Shaping a nanobody against a bacterial carrier domain

The target was a carrier domain-containing protein from Paenibacillaceae, and the sequence used may be just one domain of it. Its binding site ran along a helix bearing both hydrophobic and charged side chains, then into an acidic loop. All structures and outcomes here come from computational prediction, and real binding may differ.

Target sequence: MIQLTKEQEIMGFLRKTIANLTENPALEQELEDDQLIQQAGMDSVRIIKLIVEIELNYEIAFDDDELLTENFATLKVIGEQINQKLGVSL

Starting nanobody: EVQLVESGGGLVQAGGSLRLFCAASGFTFGDFIPAWLRQAPGKRREWVALIDYEGSTLYADSVKDRFTISRDNAKNTVSLQMNSLKPEDTAIYFCARINPNLGRLWGQGTQVTVSS

Here is the predicted structure of the unmutated complex.
Amino acid sequence: MIQLTKEQEIMGFLRKTIANLTENPALEQELEDDQLIQQAGMDSVRIIKLIVEIELNYEIAFDDDELLTENFATLKVIGEQINQKLGVSL
Amino acid sequence: EVQLVESGGGLVQAGGSLRLFCAASGFTFGDFIPAWLRQAPGKRREWVALIDYEGSTLYADSVKDRFTISRDNAKNTVSLQMNSLKPEDTAIYFCARINPNLGRLWGQGTQVTVSS
């Protein structure tokens, strides 16, 4: 239950960042958790920029074998990746 | 074979400038996103800047407006112009390429030391 608040903060960060990267403010509220972000304007370059923003904001680093397009396909999957990096060392 | 080689590091006084260069061999930057990272003593490696093949850039907040990343596709190089350097910019600077399906490649790094 306490982790729900952390997960909501992660999802909010992702929505805001994607809205900025696509220059589409409406996406912050309209992007669904399981929607393919590629269909919302997130091409490979923007996905790389998102990964860098995540690593800077959370002070984490993804391993090379985690940098797969399917691991960053939806908000839900991206949130799972972040949770794993933040929780794995605990 | 596939390689990134950084150059241009050195010792500089605070407030000074340096320009770093990264040369790629075995591949062309045109298919990838080049970036600069740095690692200060006792700290984890952190992102500094990246540039896409359309020229759009992303900078860490701590270097924004002081550092400029550039690419030269004809020379297959990337550079980092560093102005108004501070002692906290002291680090080993690494050039990198990023591809979500191929992982990251980086060089051996070049030392930048900013004295107060």

Residues are numbered sequentially along each chain, without an antibody numbering scheme. At the start, the nanobody's three binding loops, CDR1, CDR2 and CDR3, all touched the target. Its framework took part too: Trp47 lay against target Val52, Glu55 and Leu56, and Arg44 hydrogen-bonded to the backbone of target Glu59. Each design was made from the best so far, called the current lead.

The first design combined L58N and R104M. Leu58 in CDR2 had rested on target Lys49, Val52 and Glu53, while Arg104 in CDR3 formed a salt bridge with target Glu55 and touched Leu67. By the model, this design was less likely to bind. It had no reliable placement on the target, so new contacts could not be read. Losing either leucine's hydrophobic surface or arginine's charge could have been responsible.

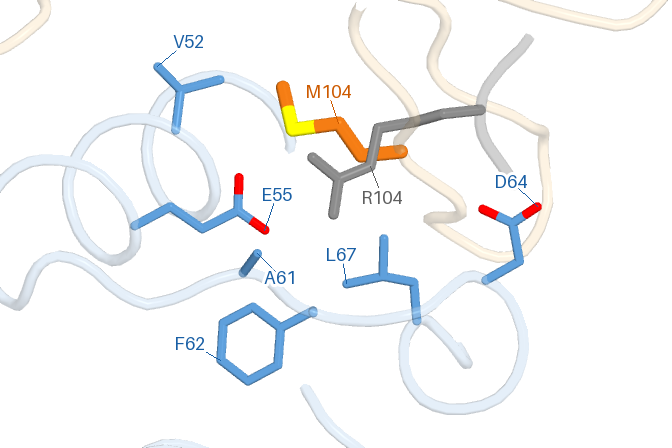
R104M near target Glu55, Asp64 and Leu67, with the old side chain gray, the new one orange and target residues blue. Throughout, dashed lines are the polar contacts of just the one model drawn; the description keeps to bonds found in a majority of the models.

Next came P100Y and R104N, both in CDR3. Pro100 had leaned on target Ile48, and Arg104 had paired with Glu55. The model rated binding less likely and settled on no clear arrangement. Replacing proline may have loosened the loop, and neutral asparagine could not supply a salt bridge.

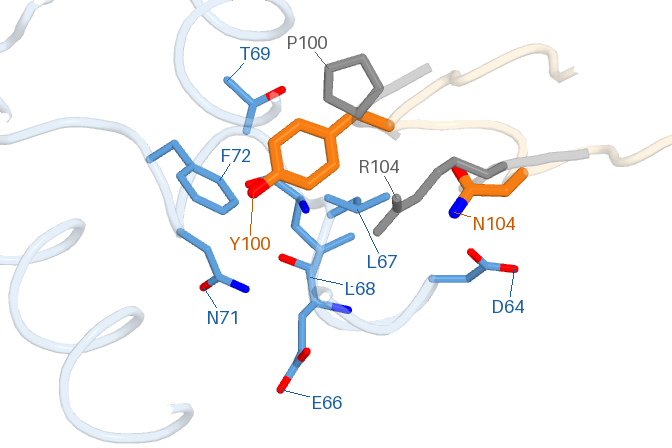
P100Y and R104N laid onto the earlier design's pose, near target Asp64, Leu67 and Thr69.

I33W and R104Y introduced aromatic rings where Ile33 in CDR1 had touched target Val45 and Ile48, and where Arg104 had met Glu55 and Leu67. Predicted chances of binding fell, and the complex was poorly defined. Tryptophan may have crowded the helix, though its effect could not be separated from the loss of arginine.

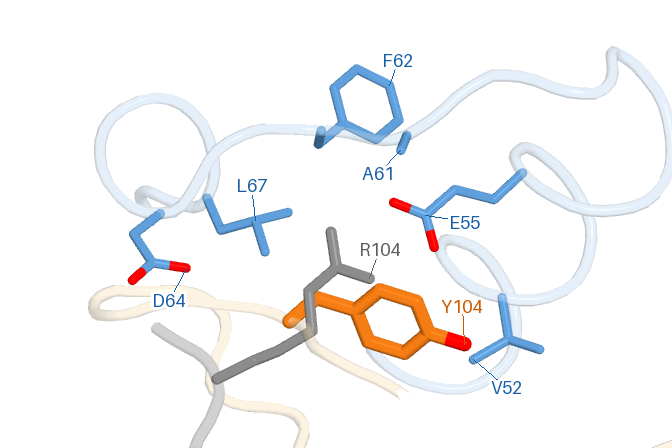
R104Y beside target Glu55, Phe62 and Leu67.

Another design paired I98H with R104T. Ile98 in CDR3 had sat against target Ile48, and Arg104 again gave up its place by Glu55. This nanobody was less likely to bind, by the model, and yielded no trustworthy contacts. Polar histidine may have suited target Ile48 poorly, while threonine lacked arginine's reach and charge.

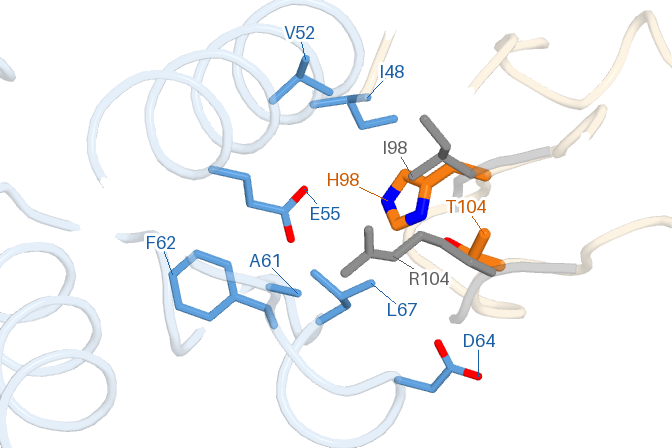
I98H and R104T laid onto the earlier design's pose, near target Ile48, Glu55 and Leu67.

In CDR2, L50A and L58D replaced leucines that both touched target Lys49, with Leu58 also reaching Val52 and Glu53. Binding became less likely in the prediction, with no dependable pose. Lysine has a long hydrocarbon stem beneath its charge, and the leucines probably covered it better than alanine and aspartate could.

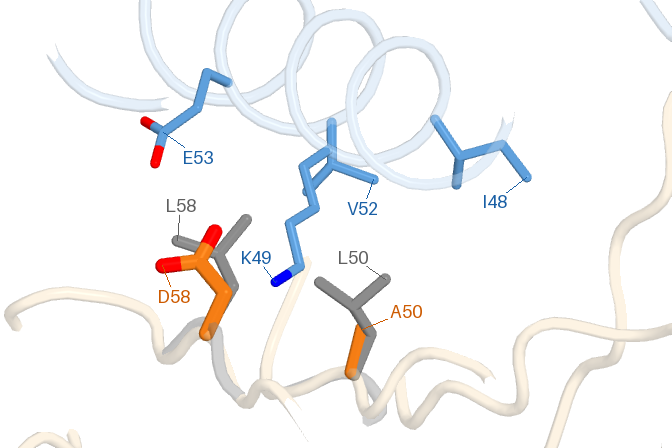
L50A and L58D laid onto the earlier design's pose, near target Lys49, Val52 and Glu53.

D52R and Y53R changed neighbors in CDR2. Both had contacted target Val45, and Asp52 also formed a salt bridge with Lys49. The model judged the design less likely to bind and could not place it with confidence. Repulsion between the new arginines and target Lys49 was a plausible cause.

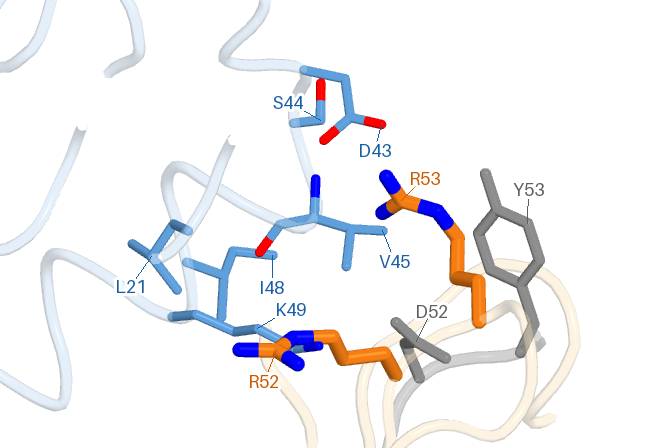
D52R and Y53R laid onto the earlier design's pose, near target Asp43, Val45 and Lys49.

R104D alone reversed the charge of the residue facing target Glu55 and Leu67. Modelled binding was less likely, leaving the starting nanobody as the current lead. No reliable complex emerged, but the single substitution showed that this position mattered. Aspartate was probably unwelcome near the target's acidic Glu55 and Asp64.

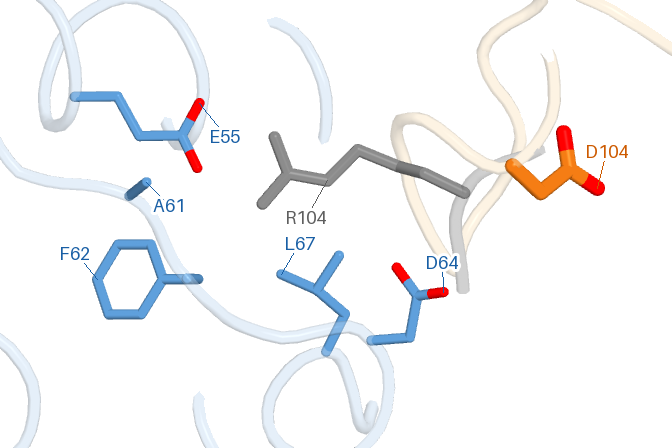
R104D beside target Glu55, Asp64 and Leu67.

Y53S came together with G103Q. Tyr53 had rested on target Val45, while Gly103 in CDR3 only grazed Asp64 and Leu67. By the model, this design was far more likely to bind, and it became the current lead. Ser53 made no lasting contact, but Gln103 hydrogen-bonded to the backbone of target Leu67. The nanobody's Arg104 switched its salt bridge from target Glu55 to Asp64, its Leu102 gained target Thr69, and its Arg44 gained target Ile60, although its Asp52 left target Val45. CDR3 seemed better anchored along the target loop, but neither substitution was tested alone.

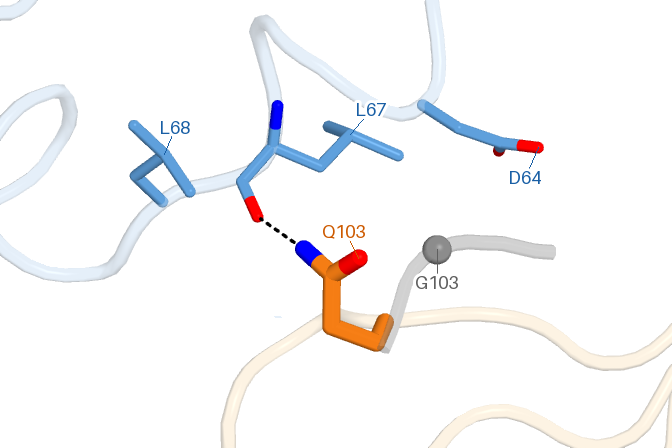
G103Q beside target Asp64, Leu67 and Leu68.

On that background came L58N and L102W. Leu58 still lay across target Lys49, Val52 and Glu53, and Leu102 nestled among target Ile47, Ile48, Ile51, Leu67, Thr69 and Phe72. The predicted likelihood of binding dropped sharply, with no convincing placement. Tryptophan may have overfilled that largely hydrophobic pocket, and asparagine offered the helix less nonpolar surface.

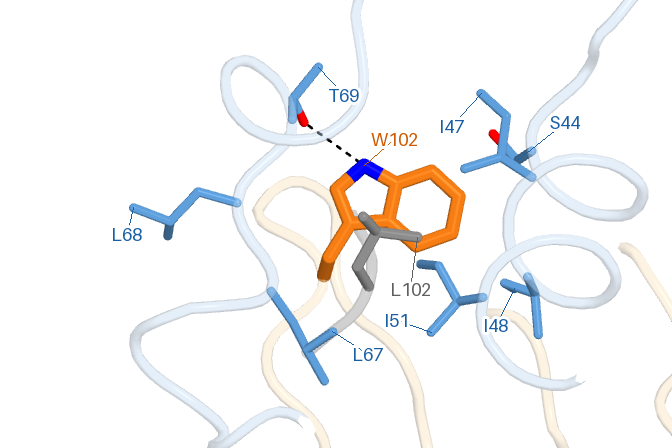
L102W among target Ile47, Ile48, Ile51 and Leu67.

I98V trimmed one carbon from the side chain touching target Ile48. The model found this design more likely to bind, making it the current lead. Val98 kept the contact, and the nanobody's Arg44 now also touched target Ala61. The smaller residue may have let the surfaces settle together, though the contacts did not clearly explain the gain.

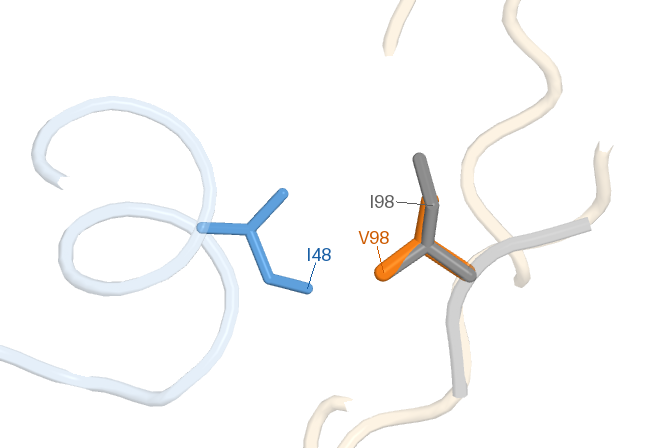
I98V beside target Ile48.

L58Y and L102A enlarged the leucine on target Lys49, Val52 and Glu53 and shortened the one in the pocket around target Ile47, Ile51 and Leu67. Binding was far less likely, by the model, and the pose was uncertain. Alanine probably left the pocket underfilled, although the tyrosine could also have interfered.

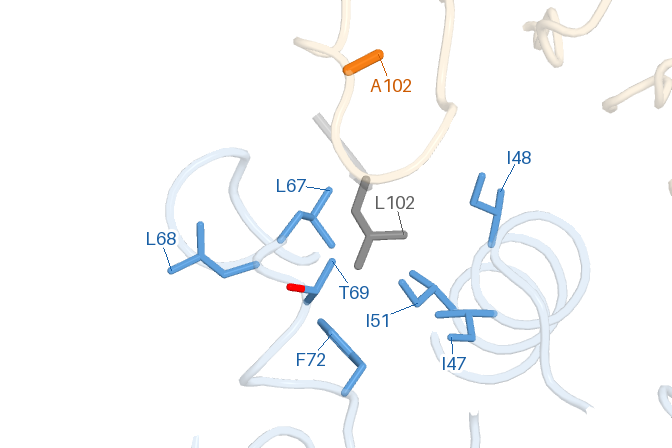
L102A laid onto the earlier design's pose, among target Ile47, Ile51, Leu67 and Phe72.

L58W was then paired with V98I, replacing the leucine on target Lys49, Val52 and Glu53 and restoring isoleucine beside Ile48. The result was predicted less likely to bind than the current lead. Trp58 lay on target Val52 and Leu56 and hydrogen-bonded to Glu53, but no longer covered Lys49, while Ile98 still touched Ile48. The nanobody gained contacts with target Ser44, Val45 and Phe72, and its Leu50 lost target Val52. Undoing I98V might alone have explained the decline, so tryptophan's effect remained unclear.

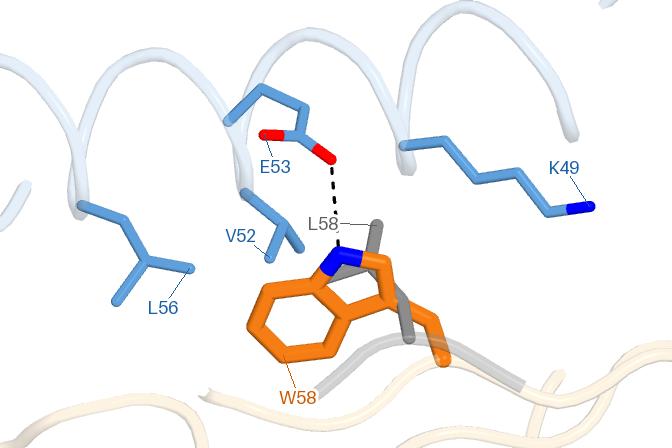
L58W beside target Lys49, Val52, Glu53 and Leu56.

I33V and P34M altered CDR1, where Ile33 touched target Val45 and Ile48 and Pro34 had no consistent partner. The modelled chance of binding rose, and both substitutions entered the current lead. Val33 kept the same contacts, and Met34 did not engage the target. The nanobody's Asp52 regained target Val45, while its Leu102 lost target Ile48. A smaller side chain or the removal of proline's backbone constraint may have eased the fit.

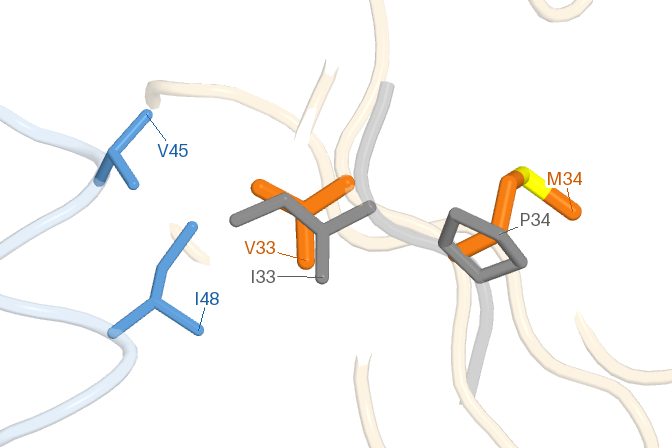
I33V and P34M with target Val45 and Ile48.

L50F and N99Y added rings where Leu50 met target Lys49 and Asn99 in CDR3 just brushed Ile48. This design was far less likely to bind, according to the model, which gave it no firm position. Either ring may have been too bulky so close to the helix.

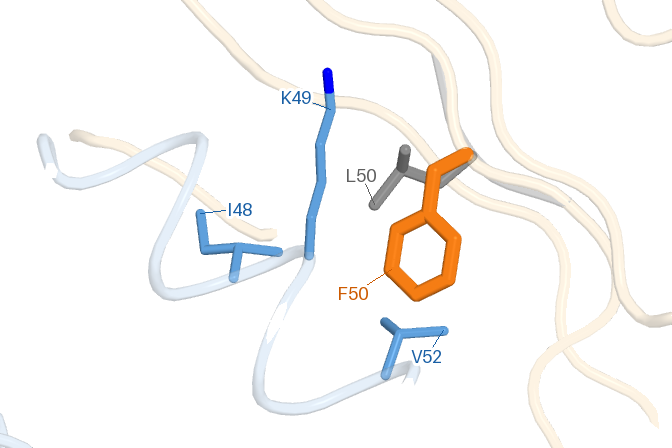
L50F laid onto the earlier design's pose, near target Ile48, Lys49 and Val52.

F32Y added a hydroxyl to a CDR1 residue with no regular target contact. By the model, binding was about as likely as before, and the current lead was kept. Tyr32 also stayed out of the interface, which probably explained the indifference.

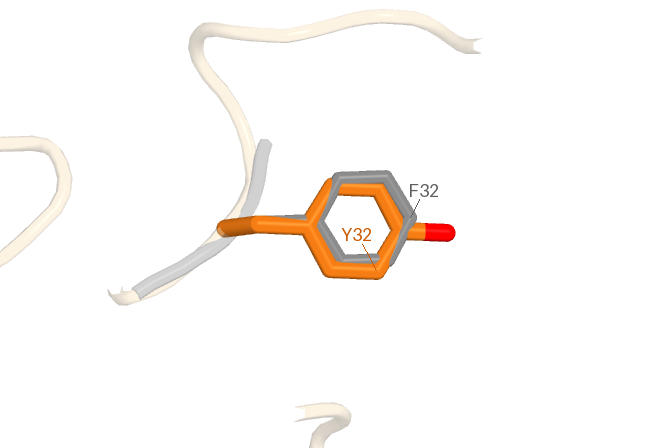
F32Y, with no target residue close enough to be drawn.

L50V and L58A shortened both leucines on target Lys49, with Leu58 also touching Glu53 at this stage. The prediction made binding far less likely. Val50 only skimmed target Val45 and Ile48, and Ala58 kept just Lys49. The nanobody also lost its Asp52 salt bridge to Lys49, its Val33 contact with Val45 and its Arg44 hydrogen bond to Glu59. Together, the leucines appeared to seat the helix for interactions well beyond their own.

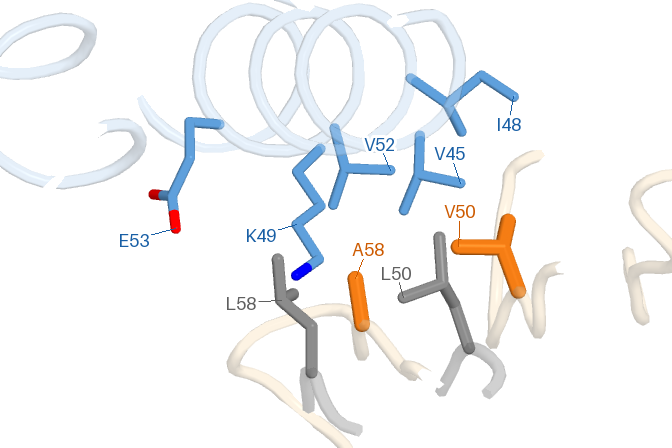
L50V and L58A near target Val45, Ile48, Lys49 and Glu53.

Q103L replaced the glutamine that by now hydrogen-bonded to the backbone of target Asp64 and Leu67. The model considered this design less likely to bind. Leu103 found no stable contact, which suggested that the position depended on glutamine's polar amide and that similar bulk was not enough.

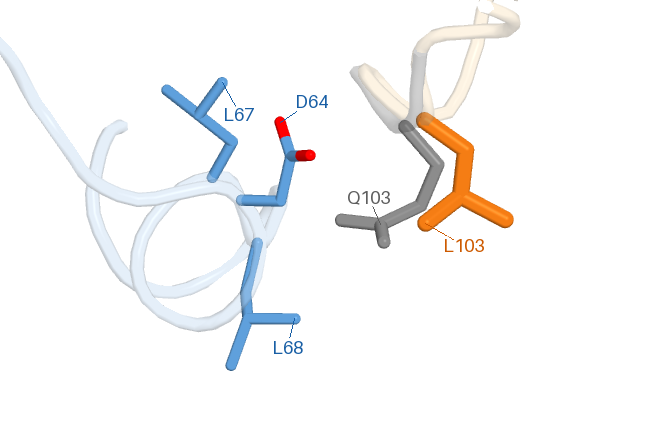
Q103L beside target Asp64, Leu67 and Leu68.

V33D was combined with R104H. Val33 had rested on target Val45 and Ile48, while Arg104 paired with target Asp64, hydrogen-bonded to the Phe62 backbone and touched Leu67. Computed prospects of binding fell steeply, and no credible pose remained. Aspartate probably put a charge against a hydrophobic patch, and the shorter, mostly neutral histidine was unlikely to replace arginine's interactions.

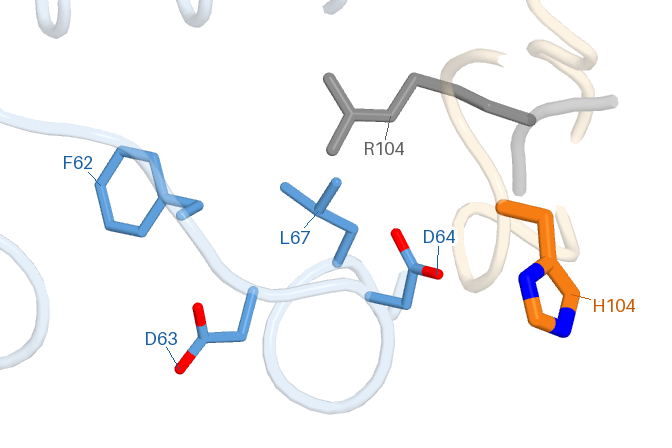
R104H beside target Phe62, Asp64 and Leu67.

D52F and Q103V swapped polar residues for hydrophobic ones. Asp52 had touched target Val45 and paired with Lys49, and Gln103 had bonded to the target loop's backbone. By the model, the design was far less likely to bind, and its placement was unresolved. Neither new side chain could form those polar bonds, which was the probable cost.

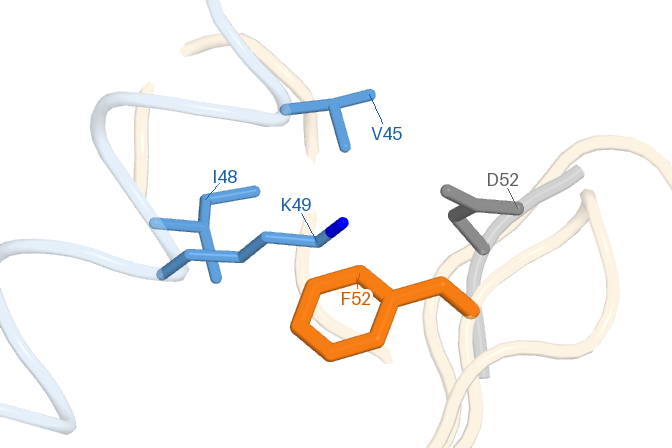
D52F beside target Val45, Ile48 and Lys49.

The best design overall carried I33V, P34M, Y53S, I98V and G103Q. The model rated it far more likely to bind than the starting nanobody and predicted its interface with confidence.

Final nanobody: EVQLVESGGGLVQAGGSLRLFCAASGFTFGDFVMAWLRQAPGKRREWVALIDSEGSTLYADSVKDRFTISRDNAKNTVSLQMNSLKPEDTAIYFCARVNPNLQRLWGQGTQVTVSS

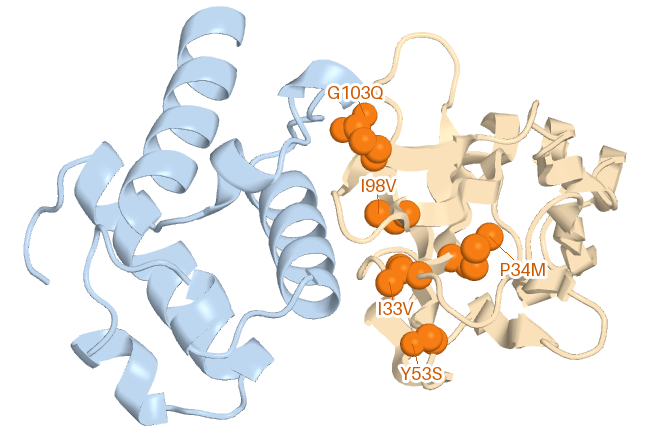
The whole final complex, with the target pale blue, the nanobody pale orange and side chains that differ from the start as orange spheres.

Along the target helix, the predictions favored modest aliphatic side chains on the binder: Val33 and Val98 against target Ile48, and Leu50 and Leu58 around target Lys49, whose charge was met by the binder's Asp52. The binder's Leu102 suited the pocket formed by target Ile47, Ile51, Leu67 and Thr69. Along the acidic loop, they favored long hydrogen-bond donors, with Gln103 reaching the target backbone and positive Arg104 pairing with target Asp64. Framework Arg44, Trp47, Ala60 and Trp106 completed the interface but were never varied.

The predictions disfavored designs that crowded the helix or pocket with aromatic rings, shortened the contacting leucines, put charge on the hydrophobic patch, or removed the polar groups at binder positions 52, 103 and 104. Most of those substitutions came in pairs, so the firmest predicted preferences were those tested alone: valine over isoleucine at 98, glutamine over leucine at 103, and arginine over aspartate at 104.